# Substitutions in a minibinder against bacterial ribosomal protein uS15

Target, small ribosomal subunit protein uS15: MALAKEIVESVTKEHQRGEKDTGSTEVQVALLTKKIEYLTEHLGRNKKDFGARRGLLKMVGQRRRLLRYLNNNDHAGYVGLVKKLGLKR

Starting binder: PIDLLEEVIEYAEDVLEEIADLIGLDSDDYEENEKFIKSFWKNDGKDYIKDLLEFKGLEEEYDPDELAEKYEEVFKEVAEKFLEKMAKKKQ

Modelled complex:
Amino acid sequence: MALAKEIVESVTKEHQRGEKDTGSTEVQVALLTKKIEYLTEHLGRNKKDFGARRGLLKMVGQRRRLLRYLNNNDHAGYVGLVKKLGLKR
Amino acid sequence: PIDLLEEVIEYAEDVLEEIADLIGLDSDDYEENEKFIKSFWKNDGKDYIKDLLEFKGLEEEYDPDELAEKYEEVFKEVAEKFLEKMAKKKQ
């Protein structure tokens, strides 16, 4: 999806948010999303890799915590990020 | 506290739904799934509860470790219901 590519490029370079904590949260969510995609493809080929499955669970949980944190502290930023990354919530 | 419970339930449902979408919980290893779910809560649930308490300003009123242990049963019940639902969907 074109937005996902732009988000990846923007996020890897983004360093200048006025509220650094919020900007850092968005970067972490975007990076976790990319890692989750990679690990999900790996598990599609290696379903019995329980180490990778545990890693996937951990990253999904981490992203959920960060998204909740962002939503509680900057709801508008949360809505924008969810749309940019194509997340369901 | 009732507000915290509702947030824990919502969190558990969201995480489980996302995992099912990503890897397909048509799993042949019931015991391994249960072990991973318990390990997940012990490692991640404590951090979630701690973050939640700090956000609400309740970190002096509640011990995160005690609440995480208390809510572990809630997480497991949500997971059981979710796995039951997934088993029924396979026609």

All structures and binding effects described here are computed, not measured.

## I23->H and F55->E

Binder loop residue I23 rests against target L43, R53 and L56, while F55, in helix 2, only grazes target N72 and N73. The predicted effect of replacing both is positive, and the variant becomes the parent sequence.

H23 has no lasting contact, and E55 only brushes target N72. Elsewhere, binder G24 gains a backbone hydrogen bond to target R53, and binder D47 a salt bridge to target R65. The benefit may therefore be indirect.

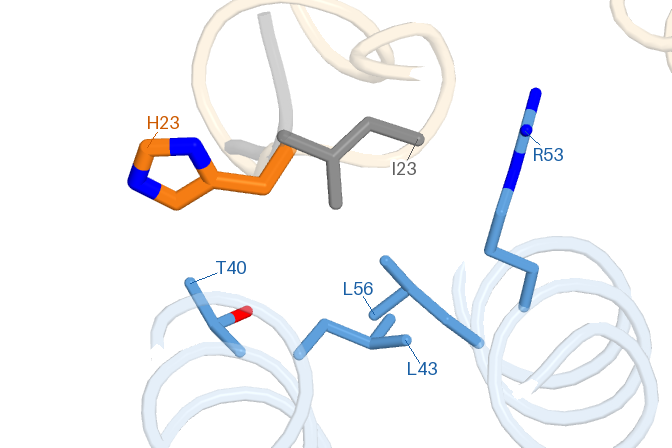
I23->H with target L43, R53 and L56; old side chains are gray, new ones orange and target residues blue. In every panel, a dashed line is a polar contact in that particular model; the text follows the consensus of the predictions, so the two can differ.

## G24->K, S27->Y, E32->R and F40->N

The binder's G24 backbone bonds to target R53, which S27 skims. Binder E32 lies against target F50, and F40 against target L57 and G61.

The calculation strongly disfavors this variant and finds no reliable binding arrangement. Adding positive charge near a basic surface and removing a hydrophobic contact could both contribute.

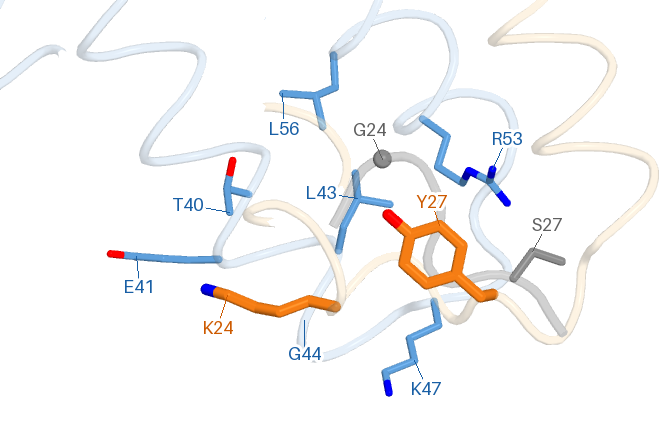
G24->K and S27->Y with target L43, K47, R53 and L56.

## Y11->F and Y48->E

Both binder tyrosines make only glancing contact, Y11 with target R64 and Y48 with target R68. The variant underperforms badly in silico, with no dependable placement on the target.

Such light contacts do not explain the loss. The tyrosines may also support the binder's own fold.

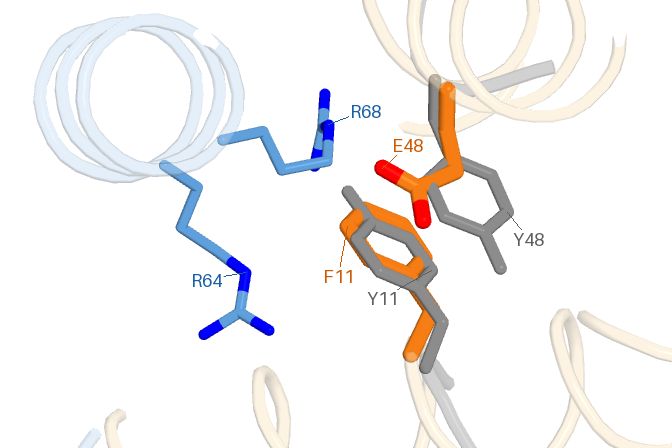
Y11->F and Y48->E with target R64 and R68.

## D14->V, E18->K, I19->P and D44->R

In binder helix 1, D14 has a backbone hydrogen bond to target R89, E18 pairs with target R63 and R64, and I19 meets target L57 and V60. In helix 2, D44 pairs with target R65.

The predicted effect is strongly negative, and no credible complex emerges. The charge reversals probably repel the arginines, and proline may break the helix.

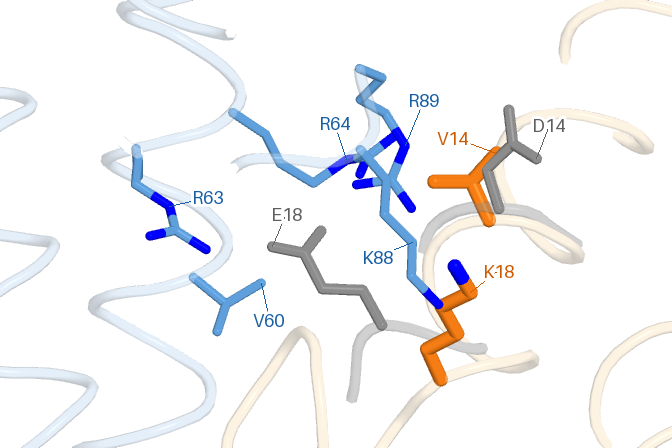
D14->V and E18->K with target R63, R64 and R89.

## Y11->W, E18->H, D21->Y and F40->N

Binder Y11 grazes target R64, and F40 covers target L57 and G61. Binder E18 forms salt bridges to target R63 and R64, as D21 does to target K88.

This combination is heavily disfavored by the calculation, which cannot place it with confidence. Losing charge pairing and nonpolar contact together is a plausible cause.

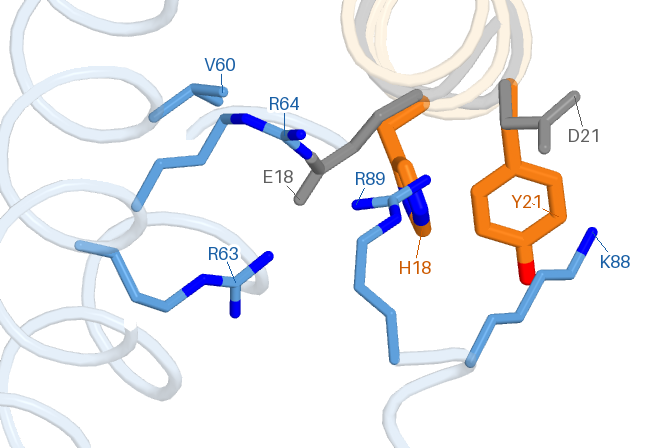
E18->H and D21->Y with target R63, R64 and K88.

## F36->L and S39->D

In binder helix 2, F36 spreads across target F50, R53, R54 and L57, whereas S39 has no stable partner. The variant outperforms the parent sequence in silico and replaces it.

L36 keeps contact with target R53 and R54, and D39 forms a salt bridge with R54. Target R53 gains a backbone hydrogen bond with binder H23 and loses its bond to binder N33. The new charge pair is a likely benefit, although neither substitution is tested alone.

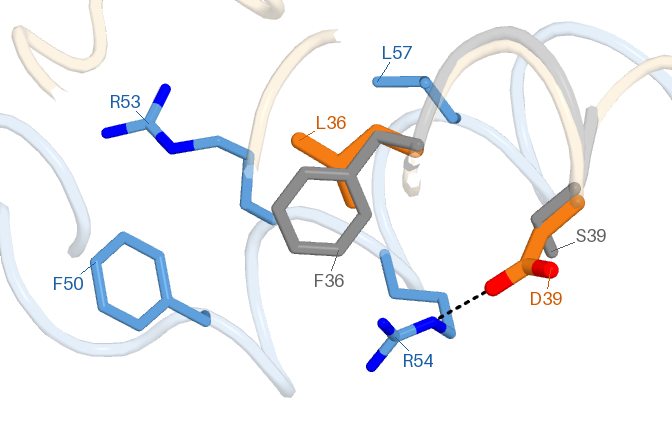
F36->L and S39->D with target F50, R53, R54 and L57.

## E18->N and D47->E

Binder E18 lies against target V60 and R89 and pairs with target R63 and R64. Binder D47 pairs with target R65.

The predicted effect is sharply negative, leaving no trustworthy arrangement. Since E47 retains its charge, the shorter, neutral N18 is the likelier cause.

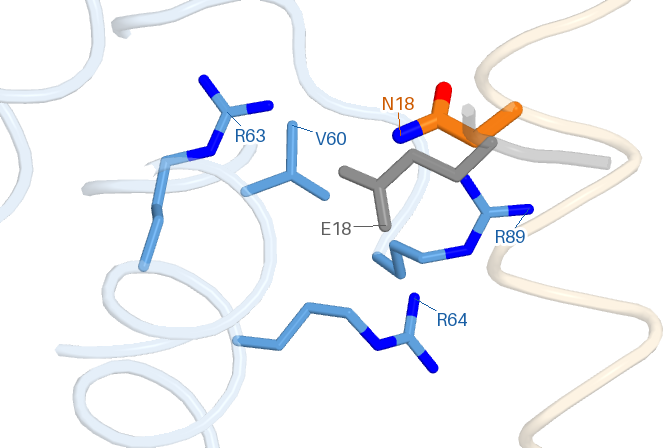
E18->N with target V60, R63, R64 and R89.

## L22->Y and G24->D

At the end of binder helix 1, L22 touches target I36, and the nearby G24 brushes target R53, L56 and L57. The calculation disfavors the pair of substitutions.

Y22 makes only faint contacts. D24 forms a backbone hydrogen bond to target R53, but binder H23 loses its own, and target R68 exchanges binder D51 for E55. The loop may need glycine's flexibility, though these exchanges give no clear explanation.

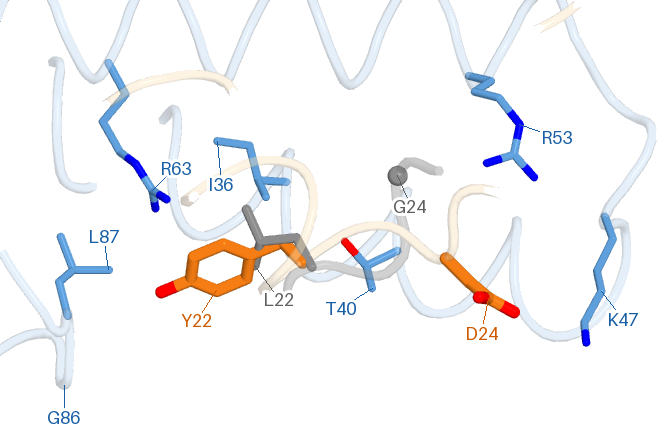
L22->Y and G24->D with target I36, T40, R53 and R63.

## E18->I, D26->N, E32->I and D44->L

These substitutions remove binder acids: E18 pairs with target R63 and R64, D26 skims target R53, E32 meets target F50, and D44 meets target G61.

The variant underperforms in silico and docks differently. I18 now touches target L56, N26 target G44 and K47, and L44 target R54 and L57, while I32 has no steady partner. The acids may help set the binder's orientation.

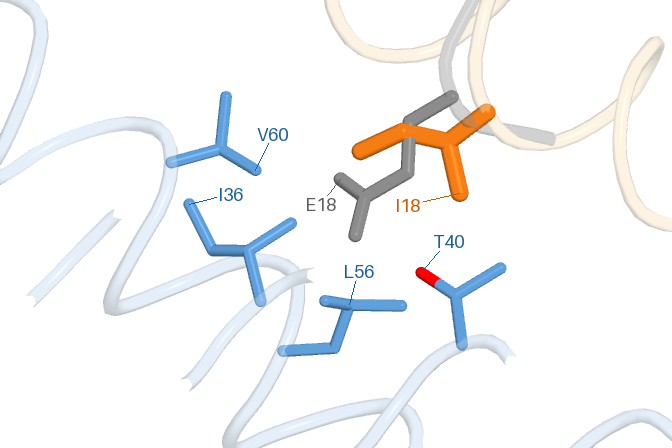
E18->I with target I36, T40, L56 and V60.

## D14->T and D26->S

Binder D14 forms salt bridges with target R64 and R89, and D26 lightly touches target R53. The predicted effect is neutral, so the parent sequence stays.

T14 rests against target R64, while S26 makes no lasting contact. Binder Y11 and I19 gain contact with target R64 and V60, respectively, perhaps offsetting the lost salt bridges.

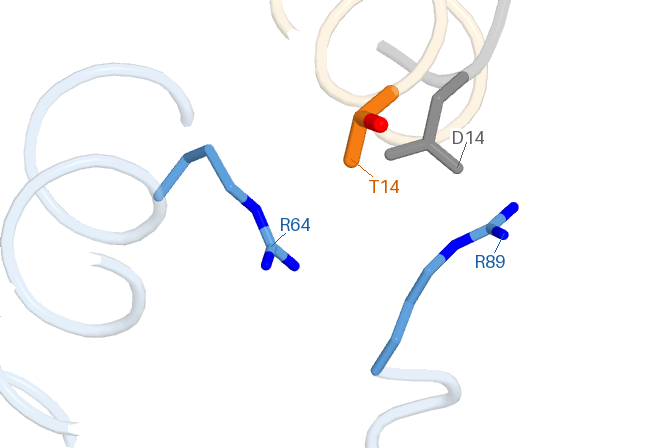
D14->T with target R64 and R89.

## E18->D and F40->D

Binder E18 reaches target R63 and R64, and F40 covers target L57 and G61. The variant underperforms by a wide margin in silico, and its placement is uncertain.

Aspartate preserves the charge at binder position 18 but shortens its reach. At position 40 it would put a charge against a nonpolar patch. Either could account for the loss.

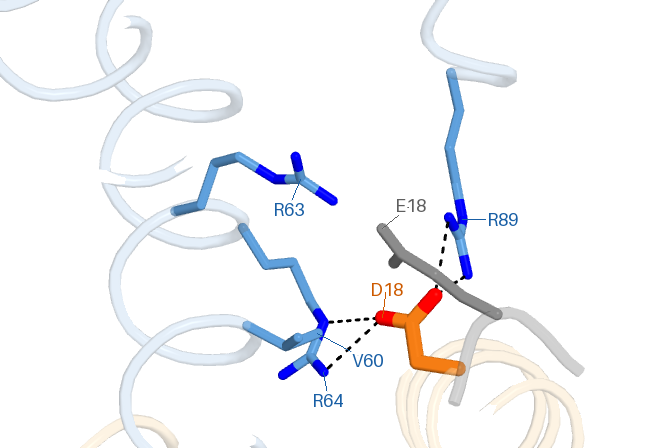
E18->D with target V60, R63, R64 and R89.

## V15->Y, D26->E, D44->Q and E55->L

Binder V15 sits against target R64, D26 grazes target R53, and D44 touches target G61. Binder E55 has no regular partner.

The calculation strongly disfavors the variant, yielding no convincing complex. Tyrosine may crowd the valine's site, and the binder also loses negative charge.

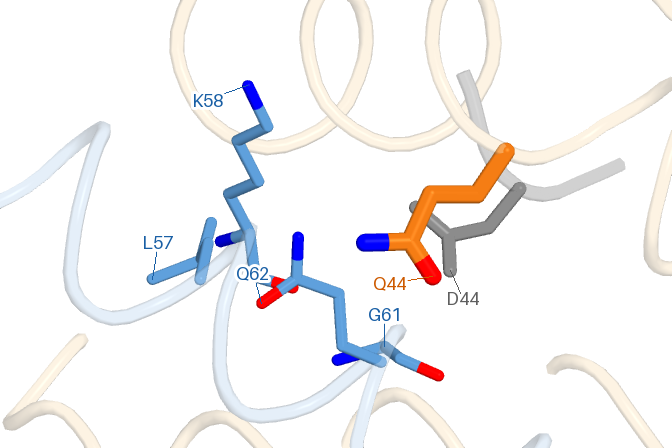
D44->Q with target L57, K58, G61 and Q62.

## V15->D and L36->E

Binder V15 contacts target R64, and L36 contacts target R53 and R54. The predicted effect is severely negative, with no well-defined binding position.

Acids might seem suited to these arginines, but arginine also has a hydrocarbon stem. Nonpolar side chains may fit better against it, or may be needed to stabilize the binder.

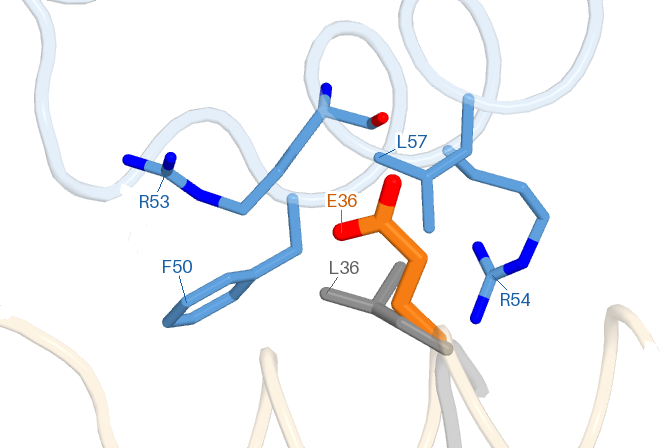
L36->E with target F50, R53, R54 and L57.

## L36->P and F40->M

On the same face of binder helix 2, L36 meets target R53 and R54, and F40 meets target L57 and G61. This variant falls far behind the parent sequence in silico.

The binder docks in another position, with P36 against target F50 and M40 against target L57. Proline probably distorts the helix, so methionine cannot be judged separately.

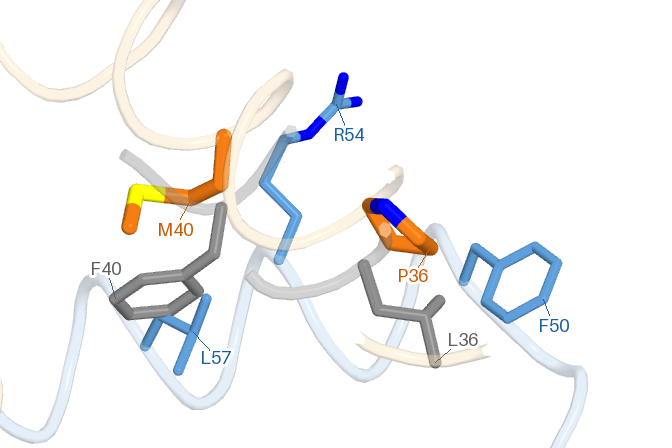
L36->P and F40->M with target F50, R54 and L57.

## L22->Y and E55->F

Binder L22 touches target I36, while E55 has no persistent contact. The calculation finds little difference, and the parent sequence is retained.

Y22 lies against target I36, L56 and V60 and hydrogen-bonds to target R63, while F55 remains unengaged. More contacts do not necessarily improve predicted binding. The apparent tolerance of tyrosine also suggests that G24->D caused the earlier loss.

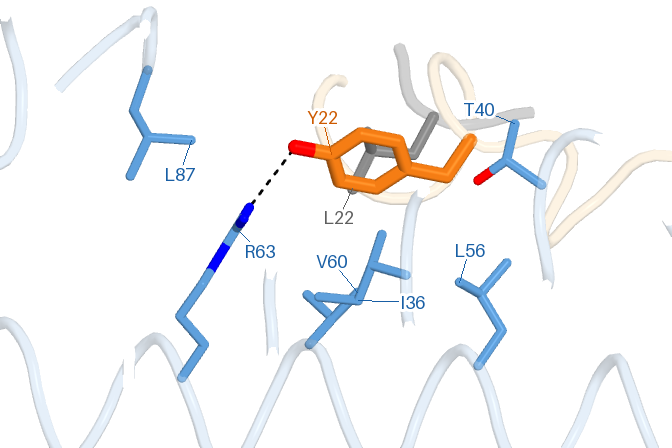
L22->Y with target I36, L56, V60 and R63.

## V15->Q and E18->T

Binder V15 and E18 both lie against target R64, and E18 forms salt bridges with it and with target R63. The variant is markedly disfavored by the calculation and has no reliable position.

Threonine cannot form those salt bridges, and glutamine makes a nonpolar site polar. Both plausibly contribute.

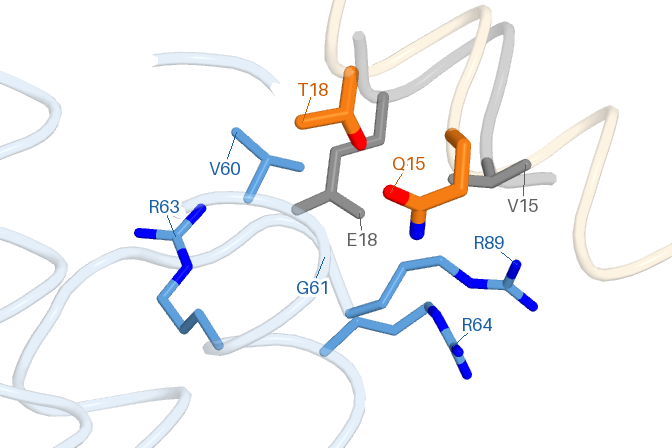
V15->Q and E18->T with target V60, R63 and R64.

## I19->V, Y48->F, Y62->D and V74->E

Binder I19 touches target L57, and Y48 skims target R68. Binder Y62, in a loop, and V74, in helix 3, have no steady contact with the target. The predicted effect is positive, and all four substitutions are kept.

V19 meets target L57 and V60, and F48 lies against target R65. Binder Y11 also settles against R65 and hydrogen-bonds to the backbone of target G61, while binder L22 shifts from target I36 to L56. D62 and E74 stay off the interface. A closer fit and added negative charge may both help, but their contributions are not separated.

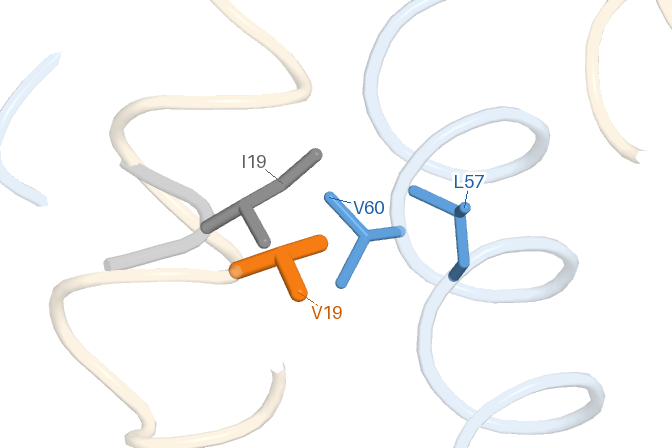
I19->V with target L57 and V60.

## The resulting design

The best design carries I19->V, I23->H, F36->L, S39->D, Y48->F, F55->E, Y62->D and V74->E. It far outperforms the starting binder in silico, with a confidently modelled interface.

Final binder: PIDLLEEVIEYAEDVLEEVADLHGLDSDDYEENEKLIKDFWKNDGKDFIKDLLEEKGLEEEDDPDELAEKYEEEFKEVAEKFLEKMAKKKQ

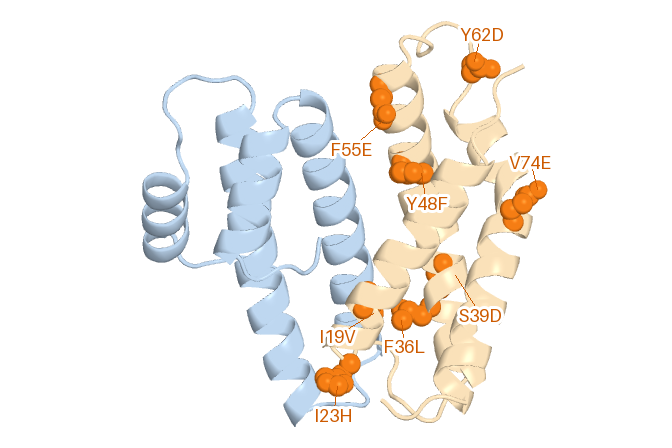
The final complex, with the target pale blue, the binder pale orange and side chains that differ from the start as orange spheres.

## What the predictions favor against uS15

The predictions favor a nonpolar center surrounded by acids. Binder V19, L22 and F40 cover the target patch formed by L56, L57, V60 and G61. Binder V15, L36 and F48 lie against target R64, R53/R54 and R65, respectively, and Y11 bonds to the target's G61 backbone.

Among the acids, binder E18 appears especially important. It pairs with target R63 and R64, and every variant that replaces it underperforms, although always with other substitutions present. Binder D39 pairs with target R54, D44 and D51 with target R65, E55 with target R68, D21 with target K88, and D14 and E17 with target R89. Binder positions 14, 22, 26 and 55 appear more tolerant.

The calculations argue against adding positive charge, putting proline in the contacting helices, or placing polar side chains at binder positions 15, 36 and 40. They also favor keeping glycine at binder position 24 and an aromatic ring at 48. Because every variant combines substitutions, these preferences remain inferences.